Reshaping a nanobody against cytidine deaminase

A lone arginine, set on a helix beside loops rich in aromatic and small polar residues, marks this site on a Physalacriaceae cytidine deaminase. The binder is a 125-residue nanobody. All structures here are models, and the effects on binding are computed estimates that no experiment has tested.

Target sequence: MSLSSAERDNLIRAAFEAKDKAYSRYSHFPVGAALLAQDGAIVQGCSVDNVSYVDTICAERVAIVKAVSDGITNFRALAITSNLFSAISPCGLCRQVLHEFCDPHMPILLIPSDYPSSDVKETTLGGLFPS

Starting nanobody: QVQLVESGGGSVQAGGSLRLSCAASGRTSSLDAMAWFRQAPGKERENVAVIDLIFDSPYYAESVKGRFTISRDNAKNTVYLQMNSLKPEDTAVYYCAAGEDYYHYFTIPEGYDYWGQGTQVTVSS

Co-folded model of the target and the binder:
Amino acid sequence: MSLSSAERDNLIRAAFEAKDKAYSRYSHFPVGAALLAQDGAIVQGCSVDNVSYVDTICAERVAIVKAVSDGITNFRALAITSNLFSAISPCGLCRQVLHEFCDPHMPILLIPSDYPSSDVKETTLGGLFPS
Amino acid sequence: QVQLVESGGGSVQAGGSLRLSCAASGRTSSLDAMAWFRQAPGKERENVAVIDLIFDSPYYAESVKGRFTISRDNAKNTVYLQMNSLKPEDTAVYYCAAGEDYYHYFTIPEGYDYWGQGTQVTVSS
């Protein structure tokens, strides 16, 4: 399940593009995500804040919901970026939504905001459910 | 469900150091993040530092960046806050917090489900 260099670069770029579109009025914490579909399509999602806080939708969930609404349910990889210099894991709600559609061996790229200065942290969806 | 107990608070002169500990017990396997907040008299509770419990990735408030370090004991469900170069404005009750769903709101109290009782830190000039 490896990504080509071109696929990896395209997915990372798409995650940053998605972050630039985030609605972060309340959190001030924009997040971007990009899903690579089985057929090579890239589906972007950005975080969308809400005044209630709890109704905020994380970038990963936006990407999944958008993909599924378009009939895309098989994915090869996910990239996520934020404004942090360190990798940030998906929240519990996002991990549950990803688990519904994504193989536990699917690679997840956690991209620091200063990429390429800092390295991408790569894990799998299964790796986000530690014992 | 989850119980948090802070320790390590006390009095110190400006420029000094303290190390706070937060021991988590109960159903801790569901926790995604732990954090330190502080509250000075008459002020709102503010975030000091956060640690992602999956990757041990830290975040710091600008006012403490470079002076404070958050870390975790891998085996013991204990999170530490090493506070160096302390200033009188660091005087506050320090609270440990933990969350099961690590939200985009990791810098505000509403992002956390469990709280400790707090430990006093006093920095004299």
């Amino acid at each position: 399940m490896s990504l080509s260099s071109a696929e990896r670069d395209n997915l990372i770029r798409a995650a940053f593009e998605a972050k630039d579109k985030a609605y972060s009025r309340y959190s001030h914490f924009p997040v971007g995500a990009a899903l690579l579909a089985q057929d090579g399509a890239i589906v972007q999602g950005c975080s969308v804040d809400n005044v209630s806080y709890v109704d905020t939708i994380c970038a990963e969930r936006v990407a999944i919901v958008k993909a599924v609404s378009d009939g895309i349910t098989n994915f090869r990889a996910l990239a996520i970026t934020s404004n942090l210099f360190s990798a940030i894991s998906p929240c519990g709600l996002c991990r549950q939504v990803l688990h519904e559609f994504c193989d536990p061996h699917m690679p997840i790229l956690l991209i620091p905001s200063d990429y390429p200065s800092s390295d991408v942290k790569e894990t799998t969806l299964g790796g986000l459910f530690p014992s | 469900q989850v119980q948090l107990v802070e320790s390590g608070g006390g009095s110190v002169q400006a420029g000094g150091s303290l190390r706070l500990s937060c021991a988590a017990s109960g159903r801790t396997s569901s926790l995604d993040a732990m954090a330190w907040f502080r509250q000075a008299p008459g002020k709102e509770r503010e975030n000091v530092a956060v640690i992602d419990l999956i990757f041990d990735s830290p975040y710091y408030a600008e006012s403490v960046k470079g002076r404070f370090t958050i870390s975790r004991d891998n085996a013991k469900n204990t999170v530490y806050l090493q506070m160096n170069s302390l200033k009188p404005e660091d005087t506050a009750v320090y609270y440990c917090a933990a969350g099961e769903d690590y939200y985009h709101y990791f810098t505000i109290p509403e992002g956390y489900d469990y709280w400790g009782q707090g430990t006093q830190v006093t920095v004299s000039s």

Numbering runs sequentially along each chain, without an antibody scheme. At the start, binder D32 in CDR1 forms a salt bridge with that arginine, R95. CDR2 lies along target L84 to S89 and reaches L110, K121 and L128, while CDR3 meets target Y26, F29 and Y53. Each design is made from the best design so far, and its substitutions carry forward only if it does better.

Do S57G, Y105D, F106L and I108D make this binder stickier to the target?

Prediction: No, far less sticky than the start. Binder S57 originally hydrogen bonds to the backbone of target A87, while binder Y105, F106 and I108 cover a patch including target Y26, F29 and Y53. Two aspartates probably suit that aromatic surface poorly, but the variant cannot be placed reliably and no single substitution can be blamed.

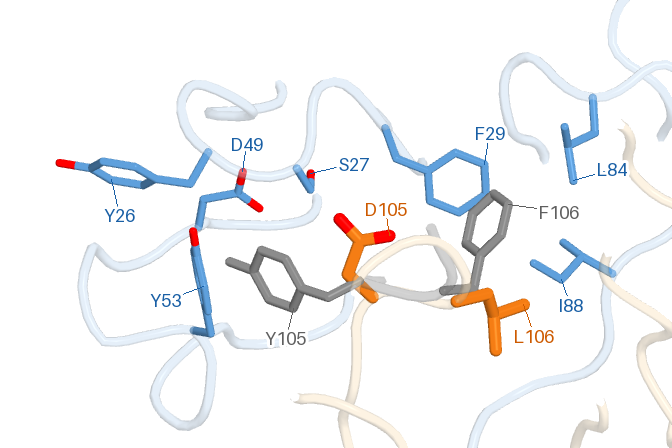
Y105D and F106L are laid onto the earlier pose near target Y26, F29 and Y53, with old side chains gray, new ones orange and target residues blue. Throughout, dashed lines are the polar contacts of just the one model drawn; the description keeps to bonds found in a majority of the models.

Which direction does binding move with Y59I?

Prediction: Upward, and I59 is kept. In CDR2, the tyrosine rests against target L84, whereas isoleucine reaches both L84 and I88. Binder F55 also gains contact with I88. A compact, branched hydrocarbon seems to fit these aliphatic residues better than a phenol ring does.

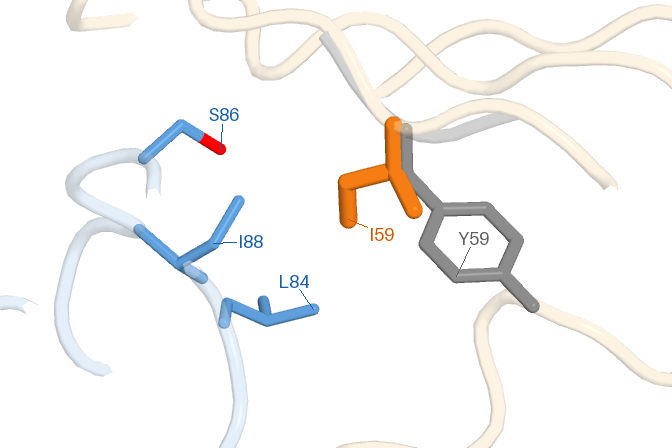
Y59I is shown beside target L84, S86 and I88.

What happens to binding when the binder carries F55Y and I59F?

Prediction: Binding probably deteriorates sharply. Binder F55 normally nestles among target I88, L110, K121 and L128, and binder I59 meets target L84 and I88. No dependable arrangement emerges afterward. Burying a hydroxyl at 55 or restoring a ring at 59 could each be costly.

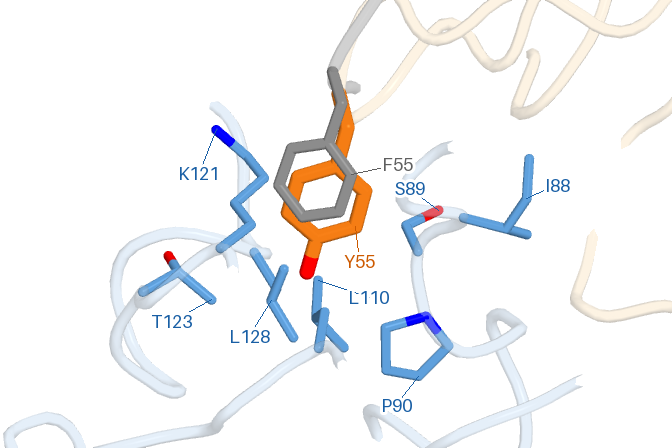
F55Y is laid onto the earlier pose near target I88, L110, K121 and L128.

Will F55T let the binder engage the target more strongly?

Prediction: No, much less strongly. This substitution alone leaves the binder without a convincing placement. Threonine is short and partly polar, so it probably cannot cover the surface that the ring spans between target I88, L110 and L128.

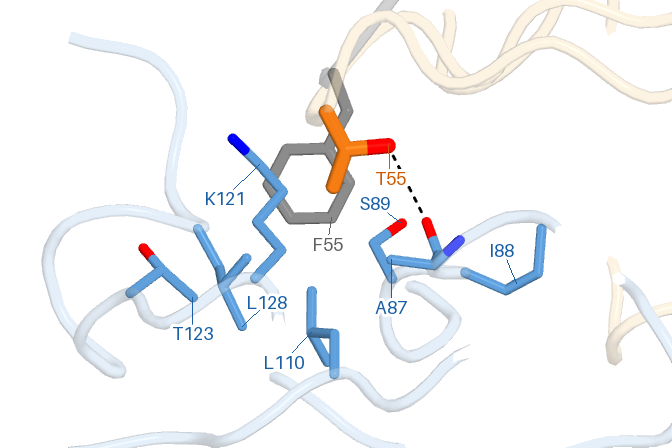
F55T appears with target I88, L110, K121 and L128.

Is this a worse binder after D56G and F106Y than the best design so far?

Prediction: Yes, it binds worse. Binder position 56 has no lasting target contact in either form, and either ring at 106 lies against target F29 and L84. Binder D32 and Y103 even gain interactions, so the contacts do not explain the decline.

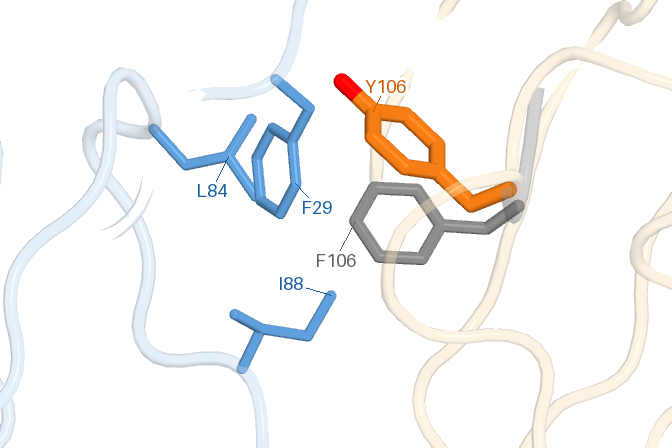
F106Y is shown with target F29, L84 and I88.

Do F55V, S57R, Y103N and Y105V make this binder stickier?

Prediction: No, far less sticky. Binder Y103 has no stable partner to lose, but F55 and Y105 are broadly engaged, and S57 bonds to the backbone of target A87. Shrinking a well-seated ring in both CDR2 and CDR3 is a plausible cause, though there is no trustworthy model of the new contacts.

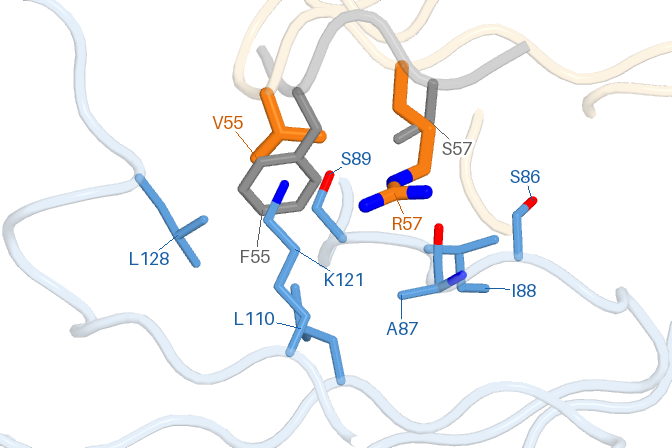
F55V and S57R appear near target A87, I88, L110 and K121.

Which direction does binding move with D101T?

Prediction: Steeply downward. In CDR3, the aspartate only grazes target G92 and L93, and threonine only grazes C91. Elsewhere, binder P58 loses its backbone hydrogen bond to target S86, while binder Y103 gains contacts with target F29, E60 and I88. The slight direct contacts hardly explain so large a drop; the aspartate may help set the loop's shape.

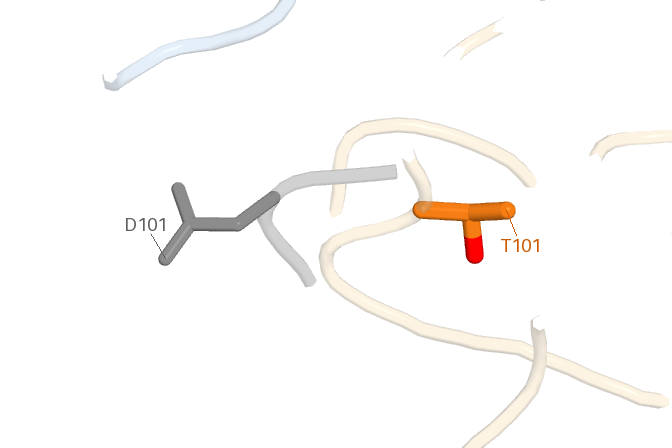
D101T is shown with the old binder laid onto the new pose and no target residue close enough to draw.

What happens to binding when the binder carries F55E?

Prediction: Binding probably deteriorates severely. The ring's contacts give way to an uncertain placement. Although target K121 offers a positive charge, L110 and L128 make the patch largely greasy, and a carboxylate probably pays too much to shed its water there.

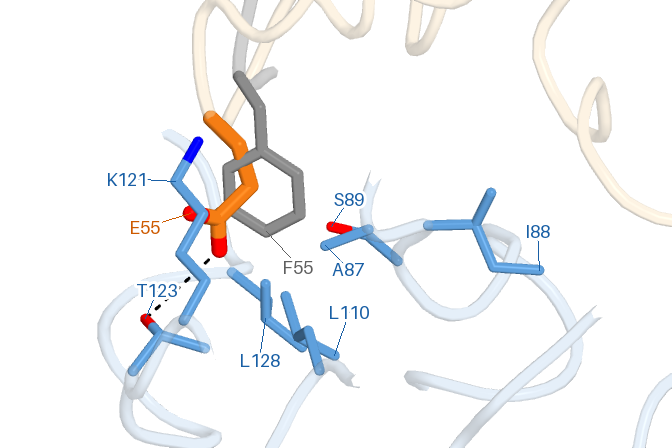
F55E is drawn among target I88, L110, K121 and L128.

Will D32S, D52E, Y102F and Y105F let the binder engage the target more strongly?

Prediction: No, less strongly. Binder S32 loses the salt bridge to target R95, and binder E52 keeps a hydrogen bond to target S89 but misses its backbone. Binder F102 lets go of target I88, while F105 retains the tyrosine's packing without its bond to target T56. The lost polar links may add up, but their separate costs are unknown.

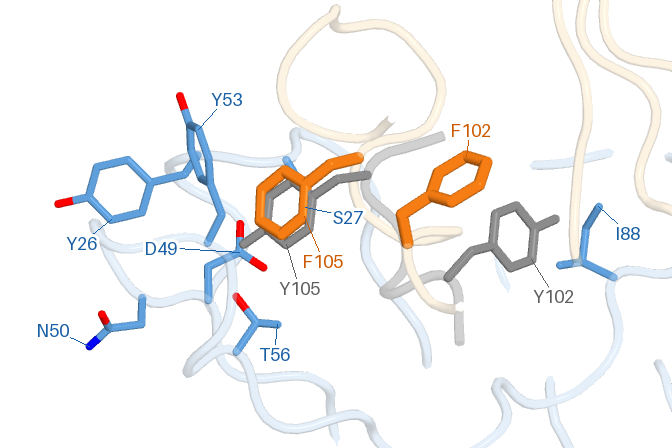
Y105F and Y102F appear with target Y26, Y53, T56 and I88.

Is this a worse binder after Y102N than the best design so far?

Prediction: No, it binds about the same, and Y102 stays. Asparagine gives up the contact with target I88, but binder D52 and F106 pick that residue up, F106 leaving target L84. Other residues apparently compensate for the missing ring.

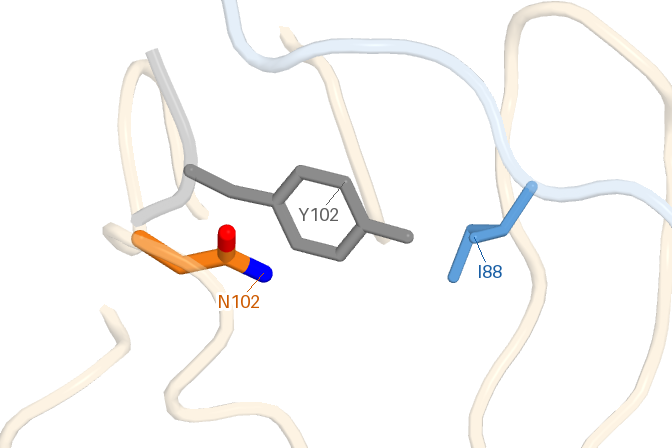
Y102N is shown beside target I88.

Do Y103M and I108L make this binder stickier?

Prediction: Yes, stickier, and both join I59. Methionine settles against target I88, where binder Y103 has no consistent contact, and binder F106 also reaches I88. Leucine at 108 only brushes target Y26 and Y53, whereas isoleucine sits firmly on Y53. Better hydrophobic cover of I88 may explain the gain, though neither substitution is tested alone.

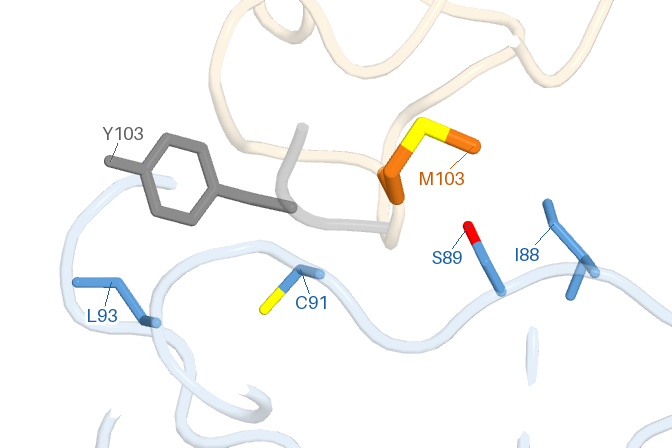
Y103M appears near target I88, S89, C91 and L93.

Which direction does binding move with I54L and Y105M?

Prediction: Far downward. Leucine at 54 preserves the contacts with target S89 and L128. Methionine at 105 still meets target Y53 and T56, but loses Y26, S27 and the hydrogen bond to T56. Binder H104 also loses its hydrogen bonds to target S27, F29 and D49, suggesting that the tyrosine helps hold its neighbor in place.

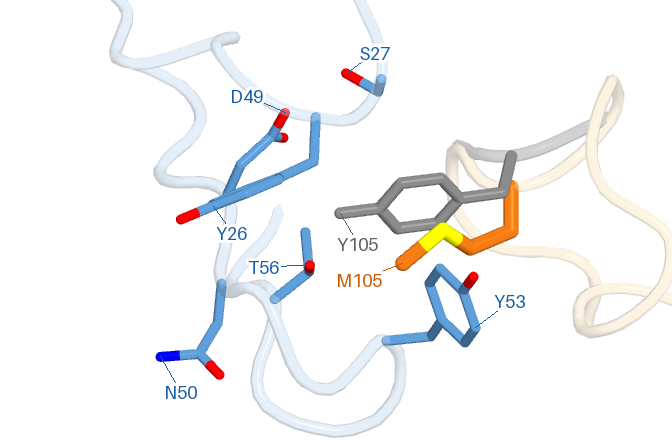
Y105M is shown with target Y26, S27, Y53 and T56.

What happens to binding when the binder carries F55I and Y102F?

Prediction: Binding probably stays level, so this design is set aside. Isoleucine at 55 keeps most of the ring's partners, losing target L128, and binder position 102 trades target V54 for I88. A sufficiently large nonpolar side chain seems able to stand in for the ring at 55.

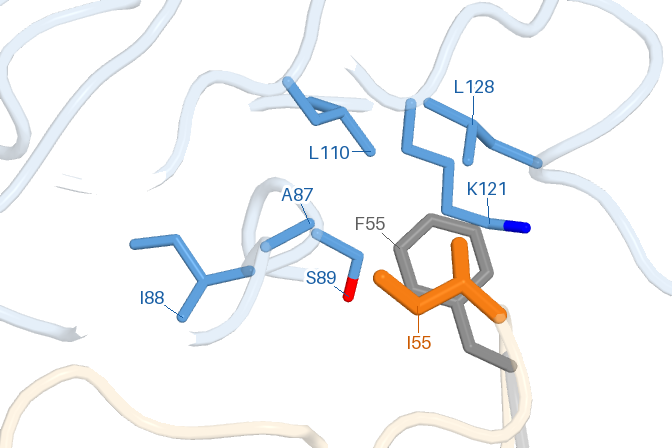
F55I is drawn among target A87, I88, L110, K121 and L128.

Will D101G, M103Y, H104N and F106Y let the binder engage the target more strongly?

Prediction: No, much less strongly. Binder Y103 spreads well beyond target I88 and hydrogen bonds to E60, while position 101 remains in light contact. However, N104 loses the histidine's bonds to target S27, F29 and D49, and binder Y106 disengages from target F29, L84 and I88. Extensive new contact apparently fails to offset what is lost.

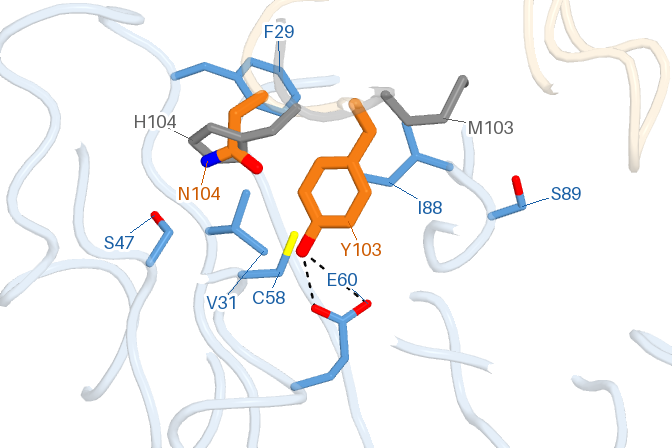
H104N and M103Y appear with target F29, V31, E60 and I88.

Is this a worse binder after F55Q and I59L than the best design so far?

Prediction: Yes, it binds far worse. Glutamine hydrogen bonds to target S89 and K121 but abandons A87, I88, L110 and L128. Binder position 59 shifts from target I88 to L84. The new polar bonds seem a poor exchange for hydrophobic contact, although the leucine may contribute.

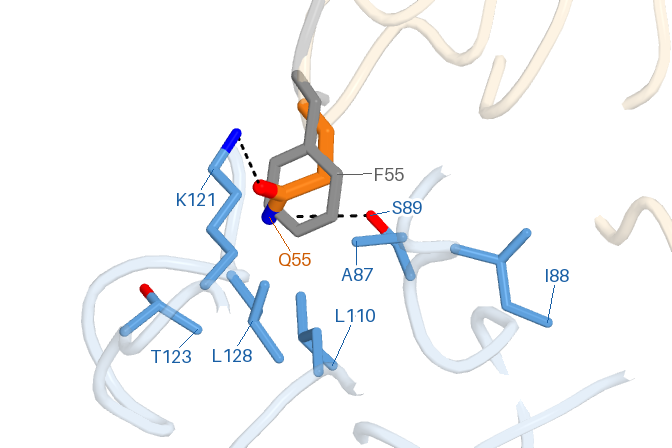
F55Q is shown near target S89, L110, K121 and L128.

Do P58I and F106N make this binder stickier?

Prediction: No, far less sticky. Beforehand, binder P58 skims target S86, and binder F106 lies against target F29, L84 and I88. The variant has no reliable placement. Losing proline's rigidity, the hydrophobic ring or both could be responsible.

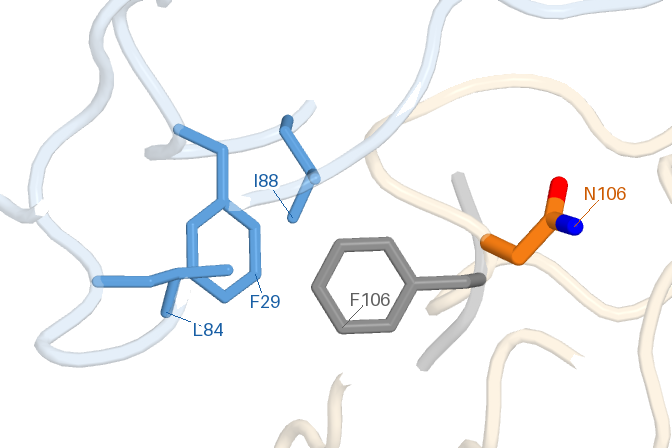
F106N appears beside target F29, L84 and I88.

Which direction does binding move with D52E, F55I, Y102F and E110Y?

Prediction: Upward, and all four are kept. Binder E52 preserves the bonds to target S89 and its backbone, while I55 covers a smaller patch of target A87, I88 and K121. Binder position 102 moves from target V54 to I88, and binder P58 regains its bond to target S86. At 110, a ring replaces a carboxylate against target Y53, plausibly a better match. Since F55I with Y102F is roughly neutral, the gain may involve D52E, E110Y or the whole combination.

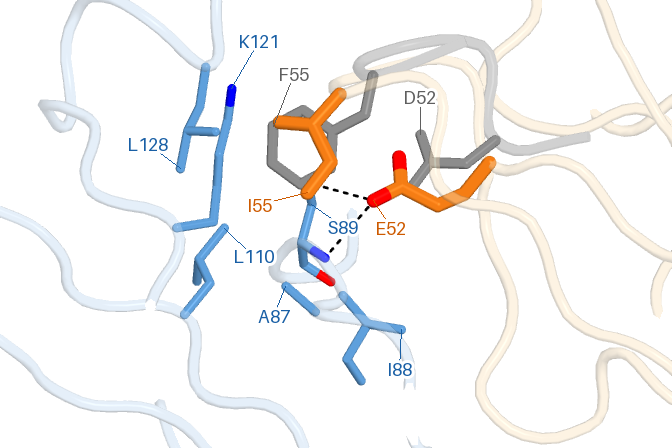
F55I and D52E are shown with target A87, I88, S89 and K121.

This last design is the best overall, with a confidently modeled interface and far better predicted binding than the start. It carries D52E, F55I, Y59I, Y102F, Y103M, I108L and E110Y.

Final nanobody: QVQLVESGGGSVQAGGSLRLSCAASGRTSSLDAMAWFRQAPGKERENVAVIELIIDSPIYAESVKGRFTISRDNAKNTVYLQMNSLKPEDTAVYYCAAGEDFMHYFTLPYGYDYWGQGTQVTVSS

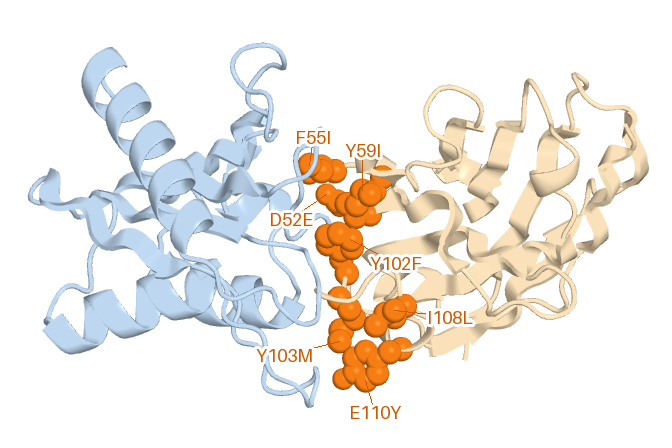
The whole final complex shows the target in pale blue and the binder in pale orange, with side chains that differ from the start as orange spheres.

For this target, the predictions favor hydrophobic cover around its I88, with phenylalanine or isoleucine at binder position 55 and isoleucine at 59. Position 102 appears more forgiving. Polar links border this patch: an acidic side chain at binder 52 meets target S89, binder S57 and P58 bond to target A87 and S86, and binder D32 pairs with target R95.

In CDR3, they favor keeping D101, the hydrogen-bonding rings of H104 and Y105, and F106 against target F29. Binder M103, L108 and Y110 are favored only as parts of combinations. The clearest things to avoid are a polar or charged side chain at 55 and threonine at 101, and every design that replaces H104, Y105 or F106, always alongside other substitutions, is also predicted to bind less well.